# A helical minibinder against a bacterial type VI secretion protein

The surface that this binder covers is formed by helices of a bacterial type VI secretion protein. It mixes nonpolar and aromatic side chains with polar and charged ones, so it offers a partner opportunities for packing, hydrogen bonds and salt bridges. The binder is a helical protein of 67 residues.

Target sequence: MKAKAALTAFILMMAGSGMVQADMAFKQQSELKLFQHYAQASCLATAYSDGDIHQQAVSALNGYREFGGMPLEAYQELAEPILQWLKKDYATQAGQQNNLMKCIDFAESELVAKIYQGYTAK

Starting binder sequence: SPSAAEANQIASELFFELQVQKAKNALGEGEGDEDAMEAIEARIREAREKYDYAYLREVKELYLRSQ

Predicted starting complex, target first:
């Protein structure tokens, strides 16, 4: 298969086809991505202990758990790493912690990926 | 139904609070750890008396495994 210009066009077509699926993006994501989104939301709900951000983060983590296929134990295993990760110093110029950045980085961390692999790898 | 939505919200909050409290206890960071766990248990029990909702049973089972 040497004339694979169709591969590039196929990739562009798949990206274009995502417009309708974008309204339901979390339903089209892999199990790993759903778990990472849960990790981010759980981190945010922990970092922001009250208010709208907390309430929306709890709603989000529940949504990602409901559509994910992981056992409840996998989600529970994230809680200690989250508490430890939030101790990192992400101070801004104003001296406040950038908890949003912390939680984005946490979700993408090797720690989260390893927990996921522990419940799916054989 | 509004009852199912209420049950889902309460169960989600209880699951999250249970996770955080168990982690704090494991790290030695929660003063009054036994009181906090008892309060979560009481809220799980109260919710299960009010709502017939399967996720609340799963949250209770997760609490019991933390004992």
């Amino acid at each position: 298969m040497k004339a694979k210009a169709a591969l590039t066009a196929f990739i562009l077509m798949m990206a274009g086809s995502g417009m309708v699926q974008a309204d339901m993006a979390f339903k089209q994501q892999s199990e790993l991505k759903l778990f990472q989104h849960y990790a981010q939301a759980s981190c945010l709900a922990t970092a922001y202990s009250d208010g709208d951000i907390h309430q929306q983060a709890v709603s989000a983590l529940n949504g990602y758990r409901e559509f994910g296929g992981m056992p409840l134990e996998a989600y529970q295993e994230l809680a200690e790493p989250i508490l430890q990760w939030l101790k990192k110093d992400y101070a801004t110029q104003a001296g406040q912690q950038n908890n949003l950045m912390k939680c984005i980085d946490f979700a993408e961390s090797e720690l989260v990926a390893k927990i996921y692999q522990g419940y799916t790898a054989k | 139904s509004p009852s199912a939505a209420e049950a889902n919200q309460i169960a989600s909050e209880l699951f999250f609070e249970l996770q955080v409290q168990k982690a704090k206890n494991a790290l030695g960071e929660g003063e009054g750890d036994e009181d906090a766990m008892e309060a979560i248990e009481a809220r799980i029990r109260e919710a299960r008396e009010k709502y017939d909702y399967a996720y609340l049973r799963e949250v209770k089972e997760l609490y019991l495994r933390s004992q």

In the starting design, helix 1 of the binder runs along the target, from target Asn62 and Glu66 at one end to target Leu83 and Gln84 at the other. The loop that follows reaches target Lys87, and helix 3 lies beside target Arg65, Leu72 and Glu73.

All structures and binding outcomes here are computed predictions, and none has been checked by experiment. Each design is made from the baseline, meaning the best design so far, and is compared with it. The starting binder is the first baseline.

## The binding face of helix 1

Design 1 carries S12D/L27R. In the baseline, binder Ser12 rests against target Asn62 and forms a hydrogen bond with it, while binder Leu27 lies against target Glu80, Leu83 and Gln84. The predicted effect is strongly negative, and no reliable bound arrangement emerges. Aspartate puts a charge where a small neutral group sat, and arginine replaces a compact hydrocarbon with a long, charged chain. Partly burying either charge could be costly, but the pair does not reveal which matters more.

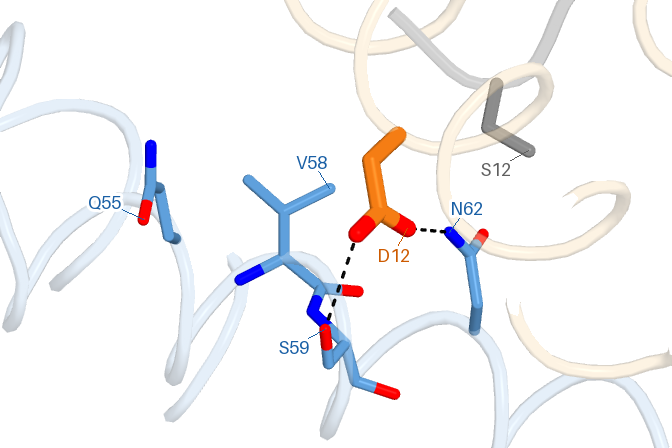
S12D is shown with target Gln55, Val58, Ser59 and Asn62, with the old side chain in gray, the new one in orange and the target's residues in blue. The close-ups each come from a single predicted structure, whose polar contacts are dashed; the text follows the consensus of the predictions, so the two can differ.

Design 2 combines F16L/A23L. Binder Phe16 touches target Ala45, Thr46, His54, Val58 and Leu61, and binder Ala23 sits against target Ala79, Glu80 and Leu83. This design is expected to be a much weaker binder, and its position on the target is uncertain. One mutation removes bulk and the other adds it. Alanine often allows helices to approach closely, so crowding at position 23 is a plausible cause, although that mutation is not tested alone.

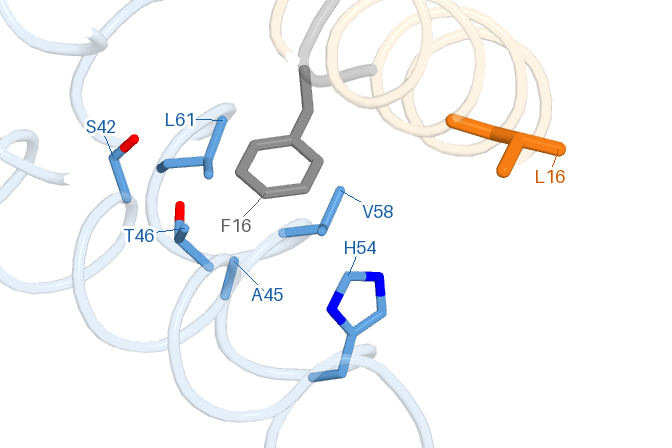
F16L is laid onto the baseline pose among target Ser42, Ala45, Thr46, His54, Val58 and Leu61.

In design 3 the mutations are F15G/Q19Y. Binder Phe15 leans on target Leu72 and Tyr75. Binder Gln19 hydrogen-bonds to target Tyr38 and the backbone of target Tyr75, and also touches target Gln76. The result is a far poorer predicted binder, with no dependable complex to inspect. Glycine removes the whole aromatic side chain and tends to destabilize a helix, while tyrosine puts a rigid ring in place of a flexible amide. Both could contribute.

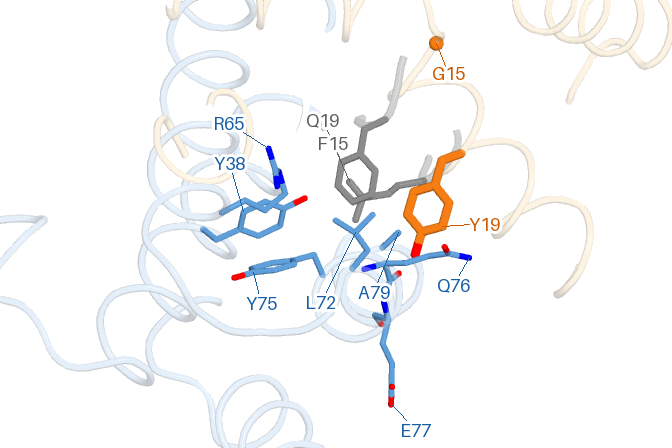
F15G and Q19Y are overlaid on the baseline pose near target Tyr38, Leu72, Tyr75, Gln76 and Ala79.

Design 4, Q19D/E29H, changes the same hydrogen-bonding glutamine along with binder Glu29, the loop residue that forms a salt bridge with target Lys87. The predicted effect is large and negative, and the binder finds no well-defined placement. Aspartate cannot donate a hydrogen bond as an amide does, and histidine lacks the negative charge that complements lysine. Either loss might account for the result.

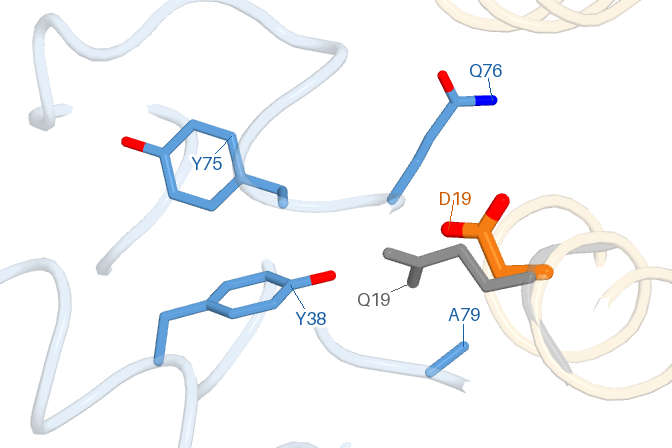
Q19D is shown beside target Tyr38, Tyr75, Gln76 and Ala79.

Design 5 introduces N8L/E29V, at opposite ends of the interface. Binder Asn8 hydrogen-bonds to target Asn62 and Glu66, and binder Glu29 pairs with target Lys87. A much weaker binder is expected, and its contacts cannot be assigned with confidence. Both replacements are hydrocarbons that can form neither hydrogen bonds nor salt bridges, so the loss of polar anchoring at one or both ends is a reasonable inference.

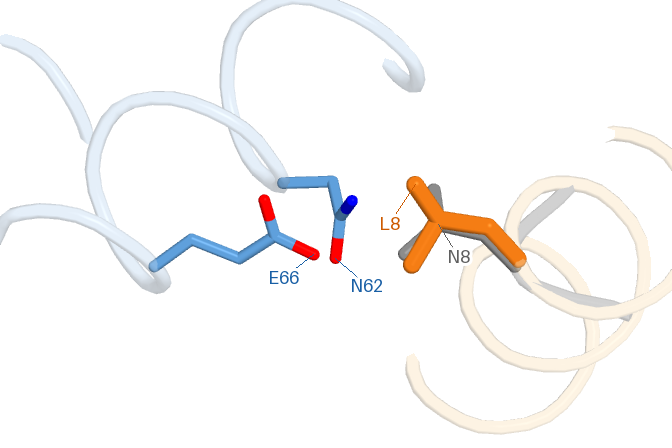
N8L is placed on the baseline pose next to target Asn62 and Glu66.

Design 6 makes the single mutation S12W, replacing the serine that bonds to target Asn62. It is a poorer predicted binder. The tryptophan lies against target Arg65 and Leu72, and new contacts appear elsewhere, including binder Glu13 with target Val58. However, binder Phe16 loses touch with target Thr46 and His54, and binder Lys22 loses its hydrogen bond to target Gln76. The large ring probably shifts the helix, and the added packing does not appear to repay the disturbance.

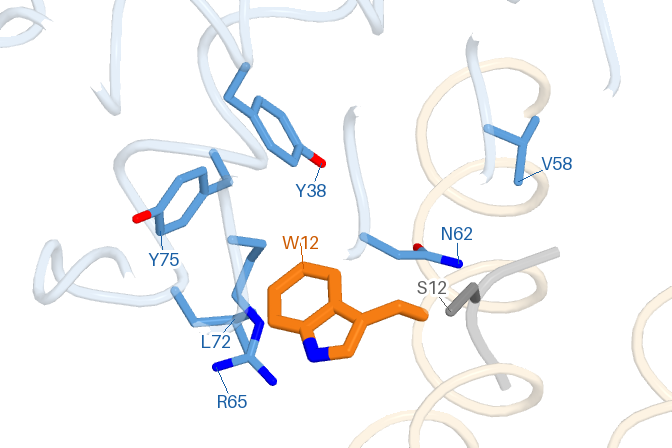
S12W is shown with target Tyr38, Val58, Asn62, Arg65, Leu72 and Tyr75.

Design 7 is Q19W, at the glutamine that meets target Tyr38, Tyr75 and Gln76. Here the predicted effect is negative. The tryptophan keeps a hydrogen bond to the backbone of target Tyr75 and spreads across target Ser42, Gln76, Leu78, Ala79 and Ile82, but the bond to target Tyr38 is gone. Farther along the helix, binder Asn8 and Ser12 both lose their hydrogen bonds to target Asn62. This suggests that a bulky residue can fit locally while pulling distant partners out of alignment.

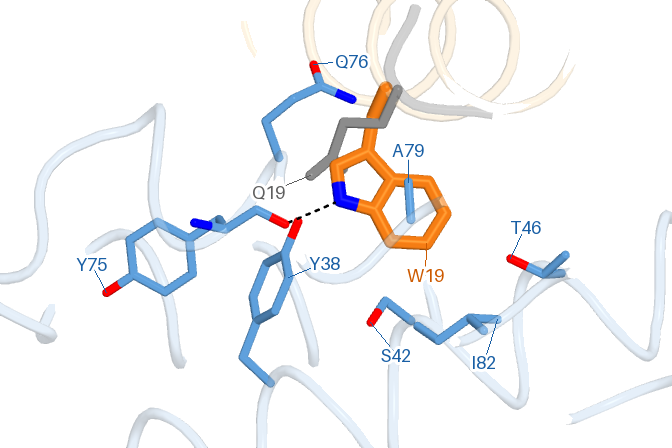
Q19W appears among target Tyr38, Ser42, Thr46, Tyr75, Gln76, Ala79 and Ile82.

## The loop and the patch around target Leu72

The starting binder is still the baseline for design 8, in which E29R replaces the acidic partner of target Lys87. The design is expected to be a far weaker binder, and it has no trustworthy bound pose. Because the mutation stands alone, the effect belongs to position 29. The likely reason is that an attraction between opposite charges becomes a repulsion between positive ones.

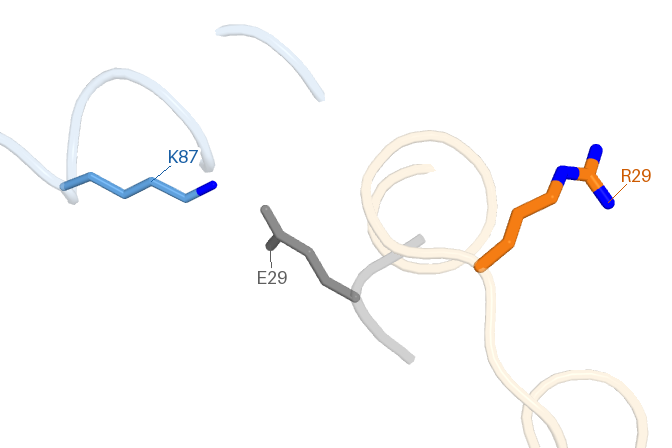
E29R is laid onto the baseline pose beside target Lys87.

Design 9 pairs F15I/E29D, altering the ring that covers target Leu72 and Tyr75 and the acid that reaches target Lys87. The outcome is a poorer predicted binder. Binder Ile15 only grazes target Arg65, and binder Asp29 makes no lasting contact. Hydrogen bonds from binder Asn8 to target Asn62 and from binder Lys22 to target Gln76 also disappear. Both new side chains are shorter and seem to fall short of their partners in this model, though their shares of the loss cannot be separated.

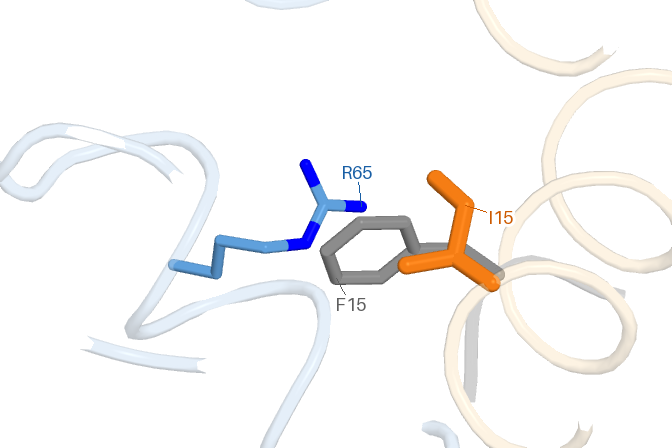
F15I is shown near target Arg65, with the old binder laid onto the new pose.

Design 10 carries L62R in helix 3, where binder Leu62 only brushes target Gln76. The predicted effect is strongly negative, and the binder cannot be placed reliably. So slight an original contact does not explain so large a change. One possibility is that the new positive charge is poorly tolerated in this particular sequence, where the binder's own Arg65 lies a helical turn away.

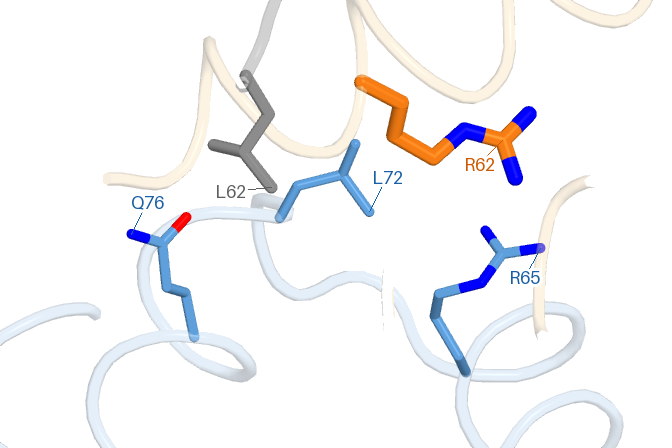
L62R is overlaid on the baseline pose with target Arg65, Leu72 and Gln76.

Design 11, E29D/E58D, shortens two acidic side chains. Binder Glu29 pairs with target Lys87, and binder Glu58 rests on target Leu72. Predicted binding is essentially unchanged, so the baseline stays. This time binder Asp29 holds the salt bridge, and binder Asp58 forms another with target Arg65. Binder Glu61 takes up contact with target Leu72, while binder Phe15 loses target Tyr75 and some hydrogen bonds lapse. The gains and losses appear to balance, and the shorter acid can evidently serve at position 29 in some settings.

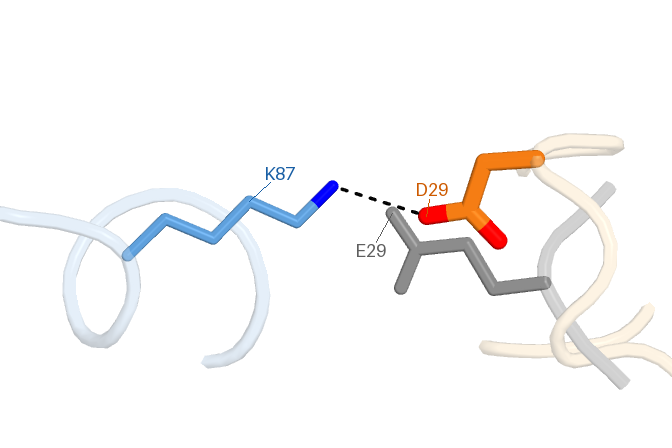
E29D is shown with target Lys87.

Design 12 makes the mutation Y55F. Binder Tyr55 lies against target Arg65 and Leu72 and hydrogen-bonds to that arginine. This design is expected to be a stronger binder, and it becomes the baseline. Phenylalanine keeps the packing without the hydroxyl group. Binder Ser12 gains a hydrogen bond to target Arg65, and target Gln76 gains a contact with binder Phe15 and a hydrogen bond with binder Gln19. Some contacts lapse, including that of binder Phe16 with target His54. The ring seems to be the useful part of residue 55, and removing the hydroxyl may free the target arginine to engage helix 1.

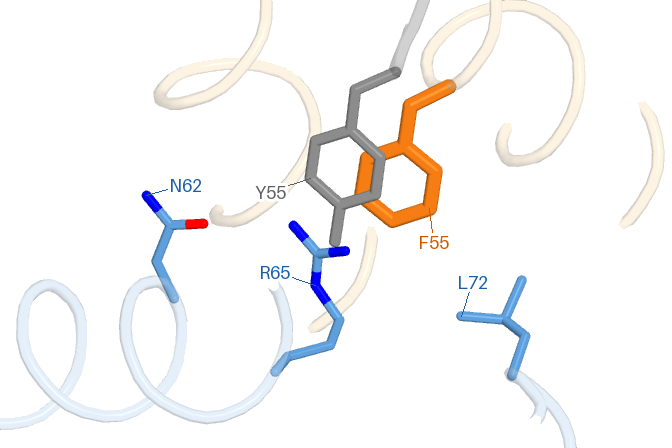
Y55F is shown beside target Asn62, Arg65 and Leu72.

## The center of the interface

Design 13 adds F16L/R65E to the baseline containing Y55F. Binder Phe16 now touches target Ser42, Ala45, Thr46, Val58 and Leu61. Binder Arg65, which initially pairs with target Glu73, has no persistent contact in this baseline. The predicted effect is positive, and both mutations are carried forward.

Binder Leu16 keeps a smaller footprint on target Ala45 and Leu61, and binder Glu65 has no stable partner. Binder Glu13 now touches and hydrogen-bonds to target His54, and binder Gln9 bonds to the backbone of target Gln55. In exchange, the bonds from binder Asn8 to target Glu66 and from binder Ser12 to target Arg65 are lost. Leucine may let the helix settle toward its new polar partners, but the charge reversal could also contribute. Since F16L is present in design 2 as well, the loss there probably reflects A23L or the different background.

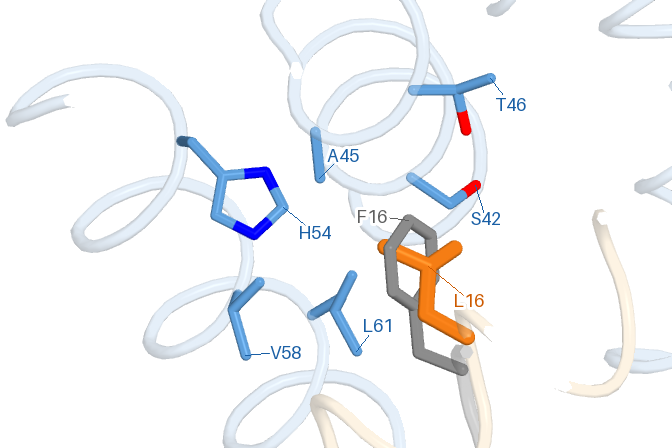
F16L is shown among target Ser42, Ala45, Thr46, His54, Val58 and Leu61.

Design 14 introduces Q19N/R45E. Binder Gln19 touches and hydrogen-bonds to target Gln76, whereas binder Arg45, in helix 2, has no regular contact with the target. The result is a better predicted binder and the new baseline. Binder Asn19 preserves the interactions with target Gln76, and binder Glu45 remains unengaged. Binder Glu58 gains contact with target Leu72 as binder Lys24 leaves target Leu83. These small shifts do not clearly explain the gain. A shorter amide may give up less freedom on binding, or the more negative surface may help.

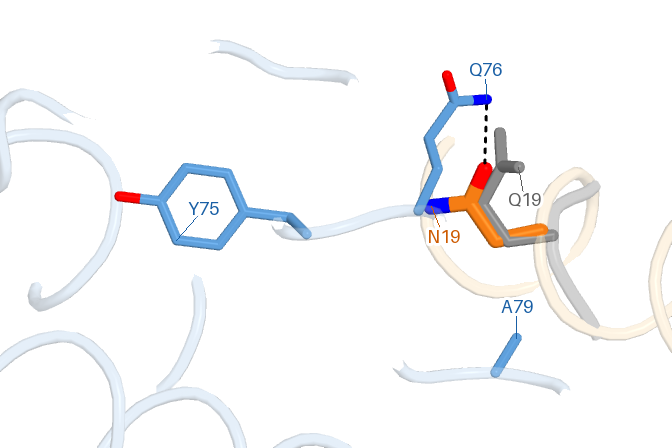
Q19N appears with target Tyr75, Gln76 and Ala79.

In design 15, F15G/E29Y, the affected residues are binder Phe15, which now spans target Leu72, Tyr75 and Gln76, and binder Glu29, still paired with target Lys87. The predicted effect is large and negative, with no convincing bound structure. The design gives up both an aromatic contact and a complementary charge. Either loss could be responsible, in keeping with earlier changes at these positions.

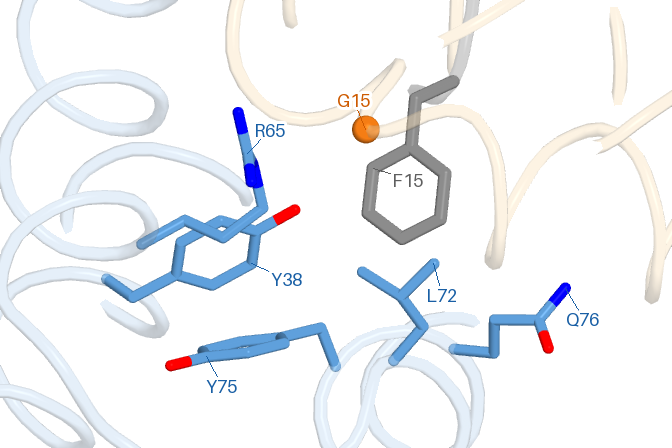
F15G is laid onto the baseline pose near target Tyr38, Arg65, Leu72, Tyr75 and Gln76.

## The outer surface and the contacting helices

Design 16 makes the mutation D35E in helix 2, where binder Asp35 has no steady partner on the target. The predicted effect is neutral, and the mutation is not kept. The glutamate likewise makes no lasting contact, although binder Asn8 recovers its hydrogen bond to target Glu66. Exchanging one acid for another outside the interface presumably changes little that the target encounters.

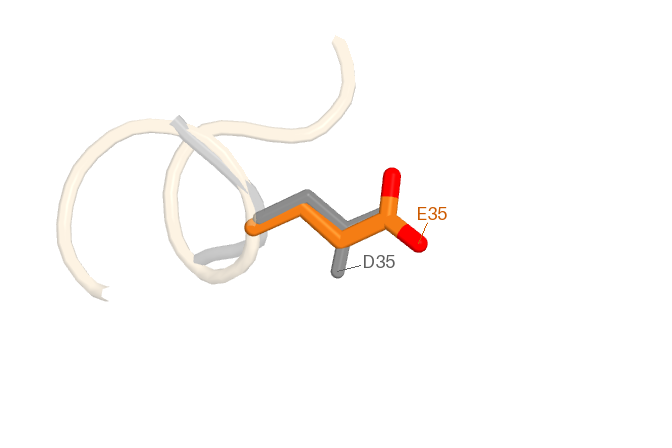
D35E is shown with no target residue close enough to be drawn.

Design 17 combines K22M/L62R. Binder Lys22 only skims target Gln76, and binder Leu62 now lies against target Leu72 and Gln76. The design is expected to bind about as well as the baseline, which is retained. Binder Met22 remains marginal. Binder Arg62 keeps the packing, adds a salt bridge to target Glu73 and hydrogen-bonds to target Gln76, while binder Leu16 loses touch with target Leu61.

The contrast with design 10 suggests that the effect of L62R depends on its surroundings. Binder position 65 is now glutamate and Lys22 is gone, so an added positive charge may be easier to accommodate.

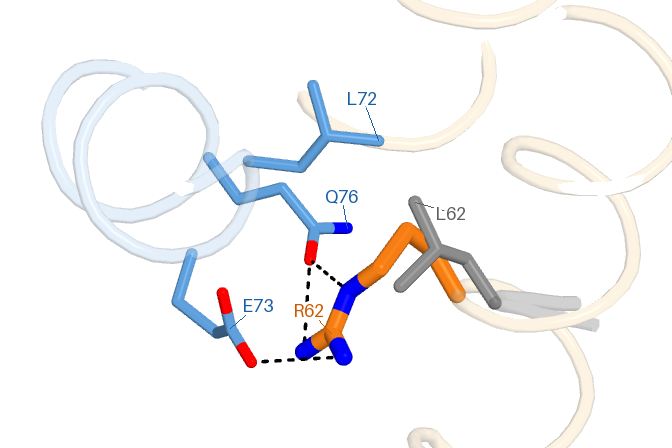
L62R is shown with target Leu72, Glu73 and Gln76.

Design 18 carries S3E/L64K. Neither binder Ser3, near the amino terminus, nor binder Leu64, in helix 3, makes a sustained contact with the target. Predicted binding stays about level, and the baseline is unchanged. The new side chains also remain unengaged, probably facing solvent, where charges are readily tolerated.

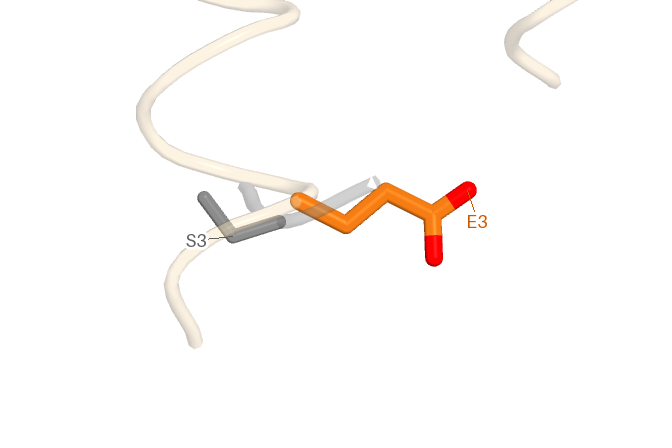
S3E is shown without target residues, as none lies near enough to be drawn.

Design 19 introduces L16H/N19Y. Binder Leu16 rests on target Ala45 and Leu61, and binder Asn19 touches and hydrogen-bonds to target Gln76. This is a far poorer predicted binder. The histidine retains the packing and bonds to target Ser42 and Thr46, while the tyrosine touches target Gln76 and Ala79 without a hydrogen bond. Binder Asn8 gains hydrogen bonds, but binder Gln9 loses its bond to the backbone of target Gln55, and packing is lost between binder Glu13 and target His54 and between binder Leu27 and target Gln84. Burying a polar ring at position 16 may be costly, and an aromatic residue at position 19 may again displace the helix.

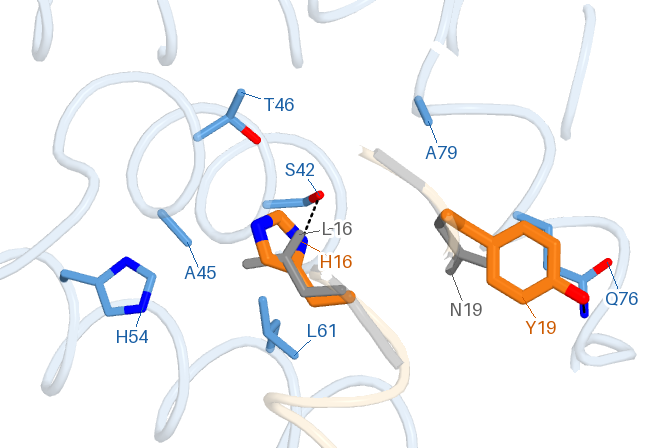
L16H and N19Y are shown with target Ser42, Ala45, Thr46, His54, Leu61, Gln76 and Ala79.

## The whole interface

The best design overall is design 14, which carries F16L/Q19N/R45E/Y55F/R65E. It is expected to be a much stronger binder than the starting sequence, and its interface is predicted with confidence.

Final binder sequence: SPSAAEANQIASELFLELNVQKAKNALGEGEGDEDAMEAIEARIEEAREKYDYAFLREVKELYLESQ

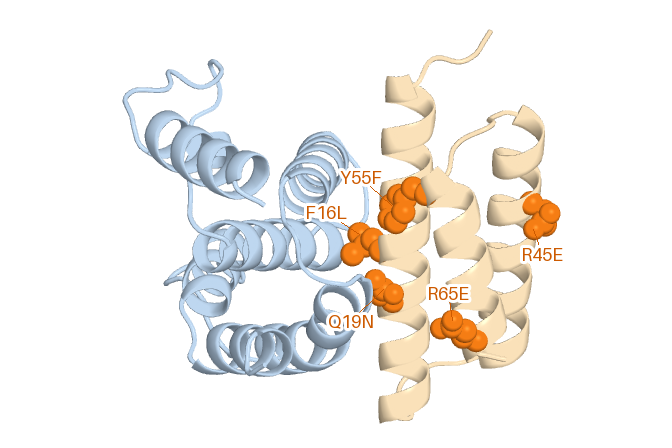
The final complex is shown with the target in pale blue, the binder in pale orange and the side chains that differ from the start as orange spheres.

The predictions favor a binder whose first helix presents mostly modest side chains around an aromatic anchor, Phe15, which covers target Leu72, Tyr75 and Gln76. Leucine suffices at position 16 for target Ala45 and Leu61, and a neutral amide at position 19 suits target Gln76. Toward the amino terminus, binder Gln9, Ser12 and Glu13 supply hydrogen bonds to target Gln55, Asn62 and His54, respectively. At the other end, a small Ala23 and a nonpolar Leu27 cover the stretch from target Ala79 to Gln84. The evidence for positions 15, 16, 23 and 27 comes only from paired mutations.

Beyond that helix, the predictions favor an acid at position 29 for target Lys87, with glutamate making the contact more consistently than aspartate, and phenylalanine at position 55 against target Arg65 and Leu72. Glutamates at binder positions 45 and 65 accompany predicted gains, although their separate effects are unknown.

The predictions disfavor tryptophan at position 12, large rings at position 19, loss of the ring at position 15 and removal or reversal of the charge at position 29. Arginine at position 62 is tolerated in only one of the backgrounds tried. On this surface, a side chain that adds contacts of its own can still lower predicted affinity, apparently by disturbing the fit along the rest of the helix.